# Side-chain variants of a minibinder against a DUF3558 domain

A binder for this site must cover exposed hydrophobic side chains on a set of β-strands while accommodating the acidic and basic residues among and around them. Burying nonpolar surface is generally favorable, but burying a polar group without a partner carries a cost. The target is a DUF3558 domain-containing protein from Virgisporangium ochraceum, and the binder is a helical protein of 75 residues.

Target sequence: MLGPLAAALLFVSGCTSGDRADRSTTDAADTTPPSGLCVRLGNDLLRKLAPNFDTATWSGMDRACTRMDTGPGGALLDITLHDEPNYTDTECASEKIEATEFAVWLSADELTDVGEQACGYTVEGPGNRVDVWIVARRGPVHVRISYSRHGEELAAAKKNVKEVANAALALA

Starting binder: MKAWKDLTPEEKRKEFKEAIEEDIRSVFRRAKAVQWKLEASKDDEEYEEYDEEYDALIELFDALQKAAEILEKIR

In silico complex, binder last:
Amino acid sequence: MLGPLAAALLFVSGCTSGDRADRSTTDAADTTPPSGLCVRLGNDLLRKLAPNFDTATWSGMDRACTRMDTGPGGALLDITLHDEPNYTDTECASEKIEATEFAVWLSADELTDVGEQACGYTVEGPGNRVDVWIVARRGPVHVRISYSRHGEELAAAKKNVKEVANAALALA
Amino acid sequence: MKAWKDLTPEEKRKEFKEAIEEDIRSVFRRAKAVQWKLEASKDDEEYEEYDEEYDALIELFDALQKAAEILEKIR
């Protein structure tokens, strides 16, 4: 399922990524812009989902913030912004096809506090493993969050994902 | 959007960036699935195979992130 890696092969072919590329060494002439989505959301907020997350050492894209901890029990967090007009509806319909049968879909009452339109689900597993997936819209801006972590209470995970979703929607 | 040669340089850069983002999302989705398979593993061989896949997915993710960073410098 890694066929989309062809794009990575076009750029790196495995030849340039030997060293850690320390972006902190960029010269002064570089008009380093406002930071990517991770930095705009900020460490304090993101650490509620991924406690070891540090945006100072992470290069993110303008409309995506993704974290994958080392080790199988660590946090997985993906946050993306979209402005396609029906993104939330389309993504929700697609995810209802693709989500695990163990997904427990959130009711409309549970999602009144995230954006103006939202859809999402949770999954609980052994070892206090929780997944939370939410897609939401506020005006023309859509956010999608996919989160997975060990050792987290479901209620806390839901609350923190909603908080991050609302913060991301506000950055538009 | 399928007429690659008709895109401006900025439009081409956007297409490359979007392709890398799509690959990152695919890797992320597989990593999440692999973590769940590790939780469901019933013997050491199955666990080890998925654990090795997870490590590879992390390496791939790091490579894609680096590629995205490099792309930001190309005009």
């Amino acid at each position: 399922m890694l066929g989309p890696l062809a794009a990575a092969l076009l750029f790196v072919s495995g030849c340039t990524s030997g060293d850690r590329a320390d972006r902190s060494t960029t010269d002064a002439a570089d008009t380093t812009p406002p930071s990517g989505l991770c930095v705009r959301l900020g460490n304090d907020l993101l650490r509620k989902l991924a406690p070891n997350f540090d945006t100072a050492t992470w290069s993110g894209m303008d409309r995506a913030c993704t974290r994958m901890d080392t080790g199988p029990g660590g946090a997985l967090l993906d946050i993306t912004l979209h402005d396609e007009p029906n993104y939330t509806d389309t993504e929700c319909a697609s995810e209802k096809i693709e989500a695990t049968e163990f997904a427990v879909w959130l009711s409309a009452d549970e999602l009144t506090d995230v954006g103006e339109q939202a859809c999402g689900y949770t999954v609980e597993g052994p070892g206090n493993r929780v997944d939370v997936w939410i897609v939401a819209r506020r005006g023309p801006v859509h956010v999608r969050i996919s989160y997975s972590r060990h050792g987290e209470e479901l209620a806390a995970a839901k609350k923190n994902v909603k908080e991050v979703a609302n913060a991301a929607l506000a950055l538009a | 959007m399928k007429a690659w040669k008709d895109l401006t340089p900025e439009e081409k850069r956007k297409e490359f960036k979007e392709a890398i983002e799509e690959d990152i999302r695919s890797v992320f989705r597989r990593a999440k699935a692999v973590q769940w398979k590790l939780e469901a593993s019933k013997d050491d061989e199955e666990y080890e195979e998925y654990d090795e896949e997870y490590d590879a997915l992390i390496e791939l993710f790091d490579a894609l992130q680096k590629a995205a960073e490099i792309l930001e410098k190309i005009r």

All structures and binding effects here are computed, not measured, and may be mistaken. Each variant is built on and compared with the incumbent, the best design up to that point. Mutations are always in the binder.

## 1. Q35E

Q35, on binder helix 2, hydrogen-bonds to the target backbone at P72 and G74 and rests against target L76 and R129. With glutamate here the ranking is essentially unchanged, and the starting design stays.

E35 forms a salt bridge with R129 in a shifted pose, but the backbone bonds disappear, as does one from binder Y54. The exchanges may roughly cancel.

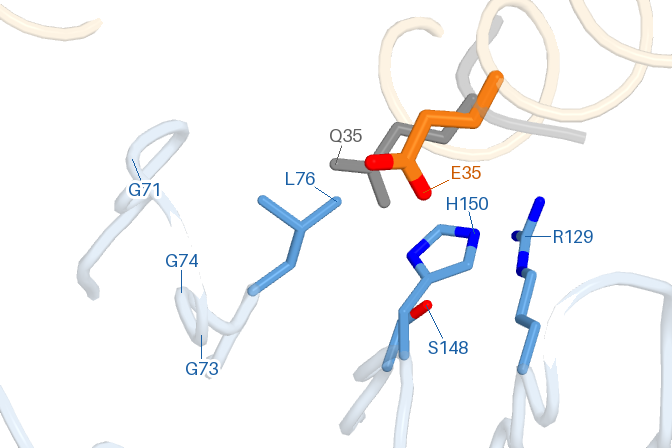
Q35E near target G74, L76 and R129, with the old side chain gray, the new one orange and target residues blue. Here and below, any dashes link polar atoms that lie close in one sampled model; the discussion ignores those that don't recur across predictions.

## 2. R25Y and I70S

R25, on helix 2, lies close to the like charge of target R144, while I70, on helix 3, only grazes target T16. The result is a predicted gain, and both mutations are kept.

The pose shifts, with Y25 lying against target D78 and R144 and hydrogen-bonding to W133; S70 has no stable contact. Replacing repulsion with aromatic packing is the likely benefit, although the mutations are not tested separately.

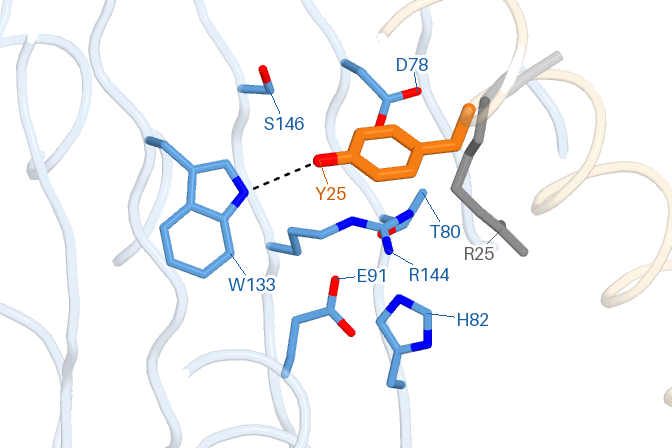
R25Y among target D78, W133 and R144.

## 3. E18K and Q35E

On helix 2, E18 has no lasting target contact, and Q35 now hydrogen-bonds to target R129. This variant comes out ahead in the prediction and becomes the incumbent.

K18 pairs with target E84, and E35 with R129. Since Q35E alone was neutral earlier, the gain may come from K18, or from glutamate suiting the altered pose.

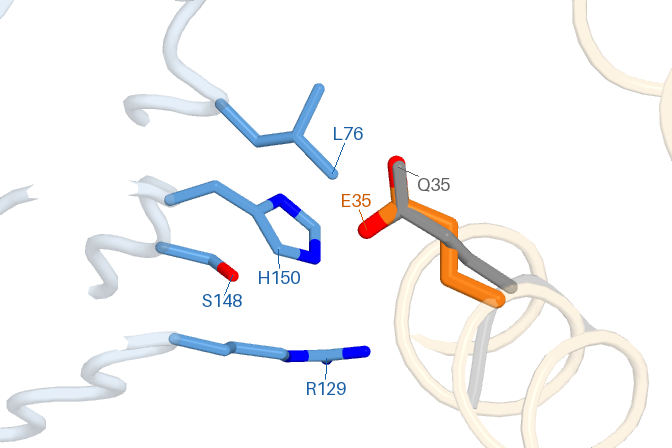
Q35E beside target L76, R129 and H150, with the old binder laid onto the new pose.

## 4. E35Q and Q65A

E35 holds the salt bridge to target R129. Q65, on helix 3, touches target W58 and bonds to the backbone of T66. The variant ranks far worse and is discarded.

No reliable pose emerges, so new contacts cannot be assigned. Earlier designs tolerated Q35, which casts suspicion on the truncation of Q65 or on the combination.

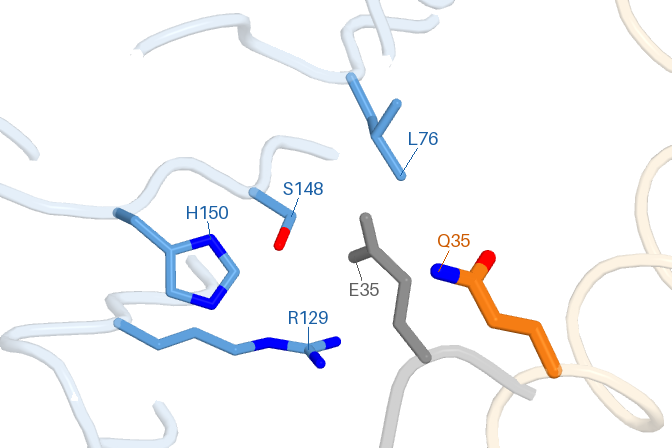
E35Q near target L76 and R129, with the variant laid onto the earlier pose.

## 5. E21L and E35Y

E21, on helix 2, lies against target M61 and A64, and E35 pairs with target R129. Substituting both gives a large predicted loss.

L21 scarcely reaches M61, while Y35 meets L76 and R129 without charge pairing. The pose shifts, and binder Y25 leaves target W133 and R144. The added hydrophobic surface apparently does not compensate for these losses.

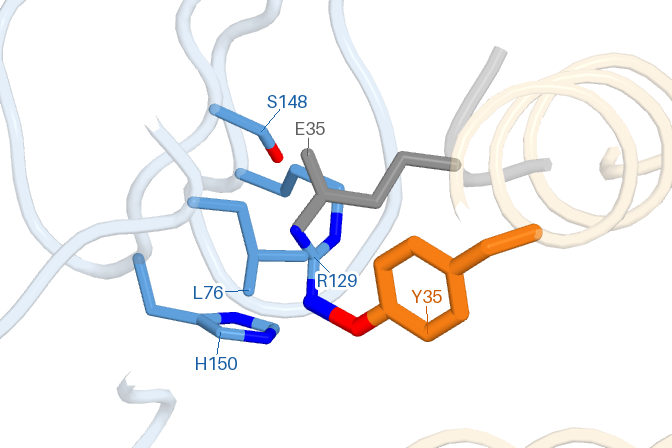
E35Y beside target L76 and R129, with the old binder laid onto the new pose.

## 6. K17R and E69Y

K17, on helix 2, contacts target M61, and E69, on helix 3, contacts target W58. The pair ranks worse than the incumbent.

R17 finds no steady partner, and Y69 only brushes target A28, T32 and S59. Neither bulkier residue retains its predecessor's packing, which may explain the decline.

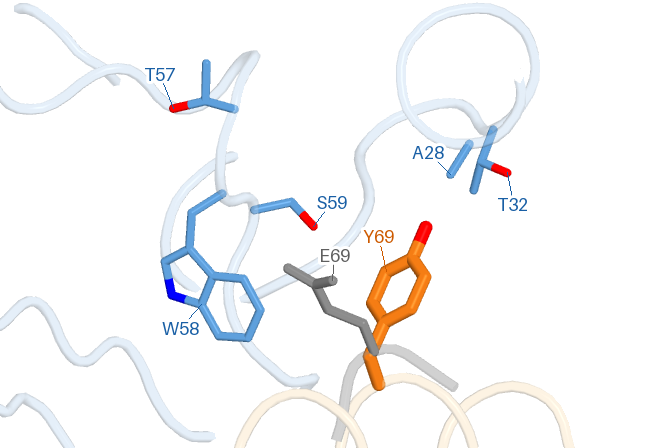
E69Y near target W58, S59, A28 and T32.

## 7. W36F

W36, on helix 2, covers target V123, G125, P126 and R129 and hydrogen-bonds to D131. Phenylalanine yields a predicted gain and is carried forward.

F36 keeps P126 and R129 and reaches target F102, giving up the hydrogen bond. This single mutation suggests that fit against the nonpolar patch matters more than the bond to D131.

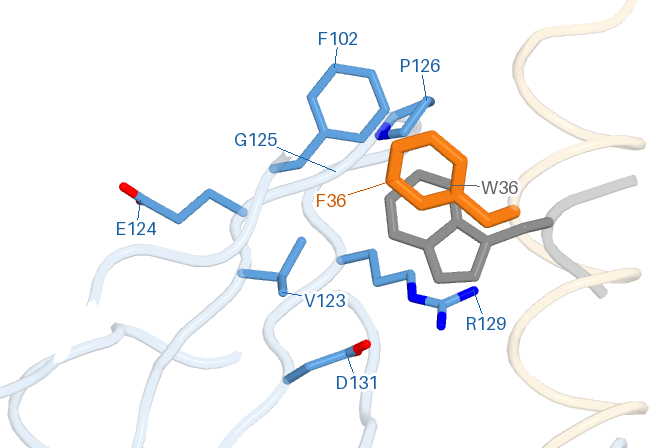
W36F among target F102, P126, R129 and D131.

## 8. R29S, E35A and F36Y

On helix 2, R29 forms salt bridges with target E95 and E98, E35 pairs with R129, and F36 sits against F102, P126 and R129. The variant falls far behind in the prediction.

Its placement is too uncertain to describe. Removing charge pairs while adding a hydroxyl to a nonpolar patch is plausibly costly, but no single mutation can be blamed.

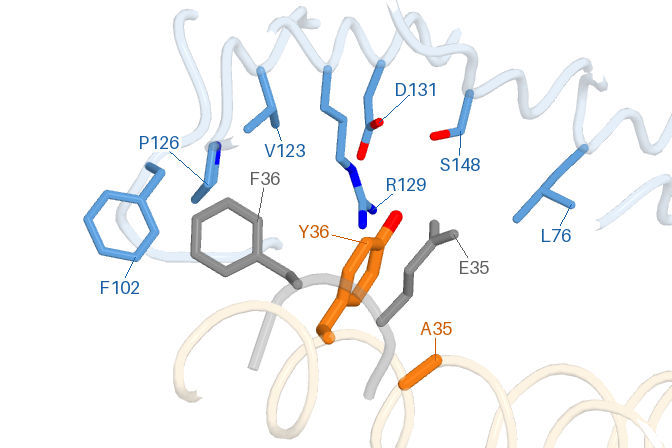
F36Y and E35A near target F102, P126 and R129, with the variant laid onto the earlier pose.

## 9. E69K

E69 rests on target W58. Reversing its charge produces a predicted loss, so the incumbent stands.

K69 makes only a glancing contact with target S59. Binder E72 gains target G60, but binder R29 loses its bridge to E98. The lost contacts may account for the result, though they do not show why lysine causes these changes.

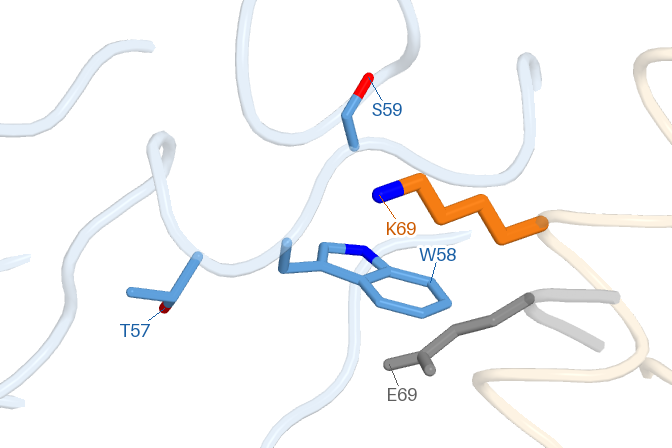
E69K beside target T57, W58 and S59.

## 10. E39D and Y54L

E39, on helix 2, touches target P126 and hydrogen-bonds to H150; Y54, on helix 3, touches target T70. The variant ranks level with the incumbent and is not adopted.

D39 preserves those contacts and adds a bridge to R129, while L54 still meets T70. Both positions seem to tolerate smaller residues, and the extra charge pair brings no evident net benefit.

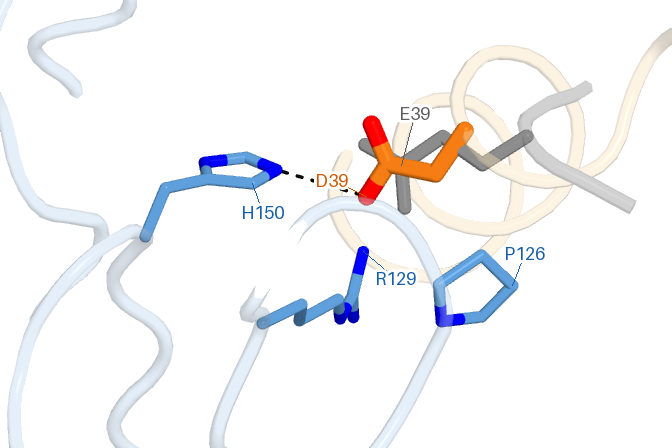
E39D with target P126, R129 and H150.

## 11. Y25H, L64D and E69K

Y25 lies on target D78 and R144 and bonds to W133. L64, on helix 3, has no stable target contact, and E69 touches target W58. The predicted loss is large.

H25 retains only a hydrogen bond to D78, and the binder shifts toward W58, breaking its bridges to target E84 and E95. K69 touches W58 and bonds to the A56 backbone. Losing tyrosine is a plausible cause, but D64, still without a target partner, could also destabilize the binder itself.

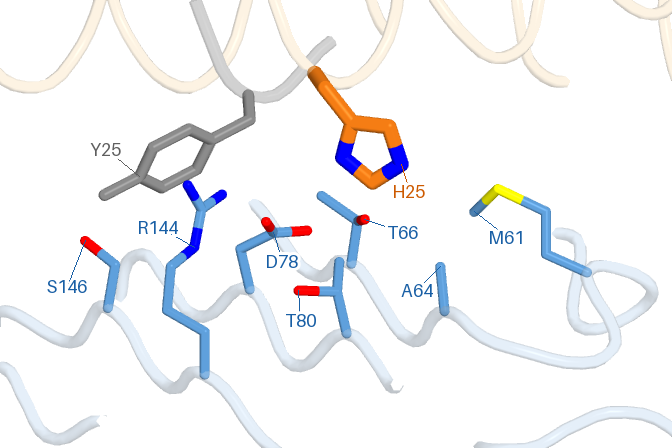
Y25H near target D78, T80 and R144.

## 12. F16L, F36W and E39D

On helix 2, F16 touches target L2, F36 meets F102, P126 and R129, and E39 contacts P126 and H150. The prediction shows no appreciable change, and the incumbent remains.

In a shifted pose, L16 loses its contact, D39 keeps the partners of E39, and W36 reaches F102 as well as V123 and G125. The earlier advantage of phenylalanine may therefore depend on context, or be masked by the other mutations.

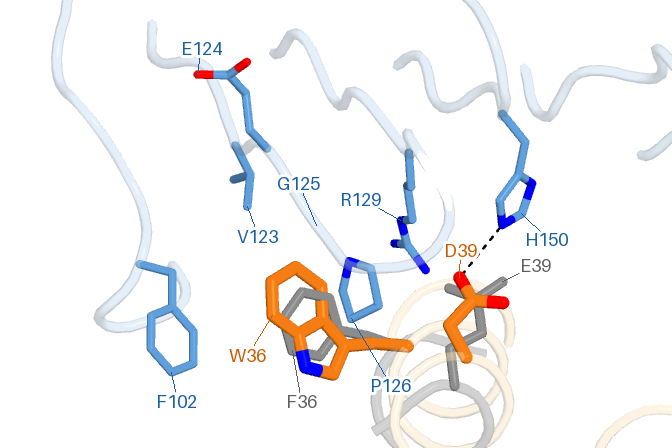
F36W and E39D beside target F102, P126, R129 and H150.

## 13. I24H and F28T

I24, on helix 2, touches target T66, while nearby F28 spans target T66, M68, L76, L77, D78 and S146. This combination comes out behind in the prediction.

H24 keeps T66, but T28 reaches only L76 and D78. The pose shifts, and binder Q65 loses its backbone bond to T66. Threonine may be too small and polar to cover M68, although H24 could contribute.

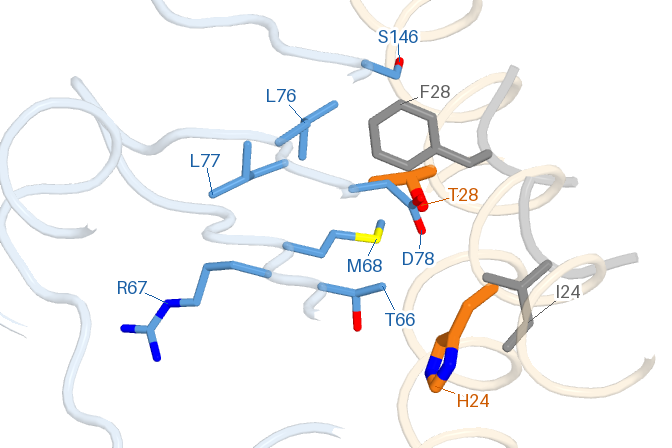
F28T and I24H over target T66, M68, L76 and D78.

## 14. F28I, A67Y and E69K

F28 covers the strand surface around target M68 and L76. A67, on helix 3, has no steady target contact, and E69 touches target W58. The variant ranks better, and all three mutations are retained.

I28 contacts M68, L76 and D78, K69 rests on W58, and Y67 has no stable target partner. As the pose shifts, binder E22 pairs with target R144, Y25 reaches S146 and K32 reaches D131, although R29 loses its bridge to E98. Isoleucine may let the helix settle differently while still covering M68. That remains an inference, since only E69K has been tested alone, and unfavorably.

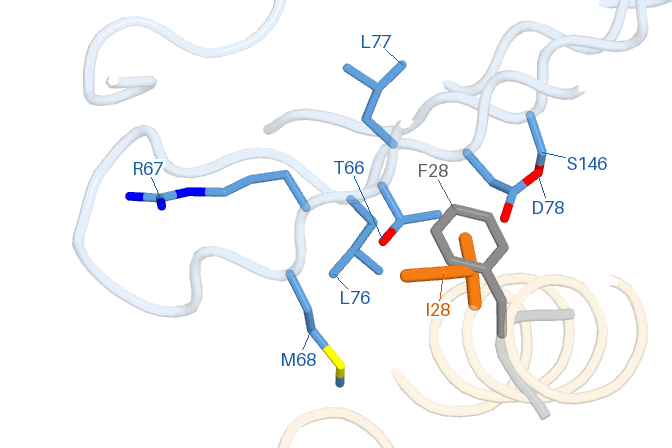
F28I over target M68, L76 and D78.

## 15. Y25H and Y54H

Y25 contacts target D78, R144 and S146 and bonds to W133; Y54 rests on target M68 and T70. With histidine at both positions, the design ranks far worse.

H25 bonds to D78 and touches T80, while H54 loses steady contact. The binder again moves toward target W58, losing bridges to E84 and R144. Both variants containing H25 behave similarly, suggesting that tyrosine anchors the pose, though neither isolates it.

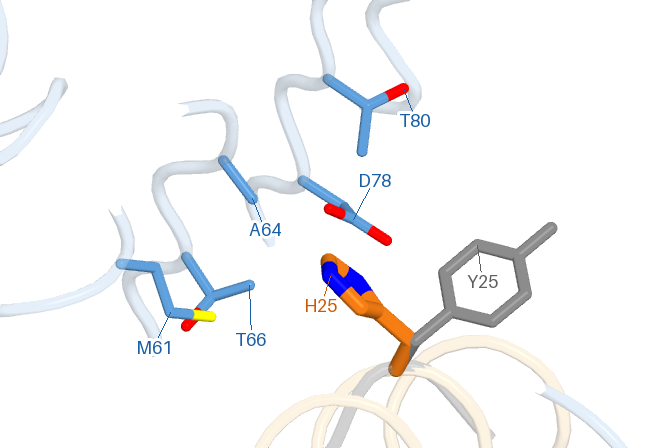
Y25H near target D78 and T80, with the old binder laid onto the new pose.

## 16. F61Y

F61, on helix 3, lies against target T66, R67 and M68. Adding a hydroxyl causes a large predicted loss.

Y61 keeps M68 and hydrogen-bonds to T66 and the backbone of T66 and R67, but the pose shifts. The hydroxyl probably demands a geometry that displaces a snugly packed ring, at a cost the new bonds do not repay.

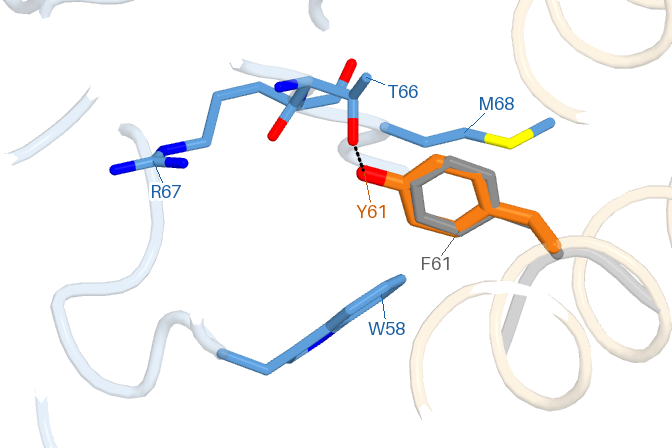
F61Y beside target T66, R67 and M68, with the old binder laid onto the new pose.

## What the predictions favor

Variant 14 is the best design overall, ranking far above the start with a confidently predicted interface. It carries E18K, R25Y, I28 in place of F28, Q35E, W36F, A67Y, E69K and I70S.

Final binder: MKAWKDLTPEEKRKEFKKAIEEDIYSVIRRAKAVEFKLEASKDDEEYEEYDEEYDALIELFDALQKYAKSLEKIR

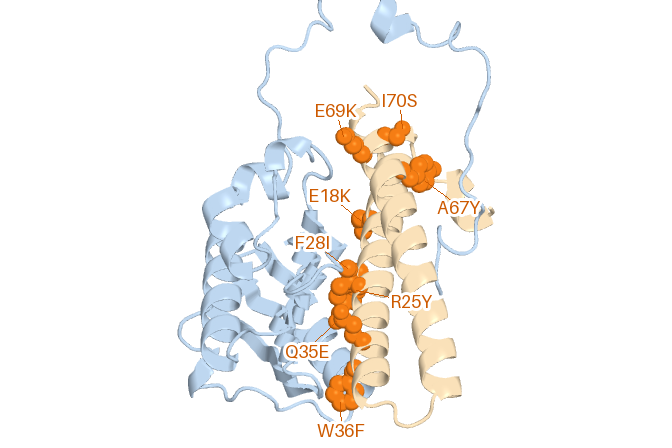
The final complex, with the target pale blue, the binder pale orange and side chains that differ from the start as orange spheres.

The predictions favor a nonpolar center, with binder I28 over target M68 and L76, F61 against target T66 to M68, and F36 against target F102 and P126. Single mutations support phenylalanine at both 36 and 61. Binder position 25 appears to need tyrosine, which lies against target R144 and bonds to W133.

Around this center, the favored design pairs binder K18, E22 and R29 with target E84, R144 and E95, and places E35 beside target R129. Binder K32, E39 and Q65 hydrogen-bond to target S146, H150 and T66, respectively, and aspartate also seems acceptable at 39.

The clearest substitution to avoid is tyrosine at 61. Histidine at 25, threonine at 28 and removal of the polar side chains at 21, 29, 35 or 65 also appear unfavorable, though that evidence comes from combined mutations. Additional hydrogen bonds or salt bridges do not by themselves improve predicted binding, particularly when they disturb the central packing.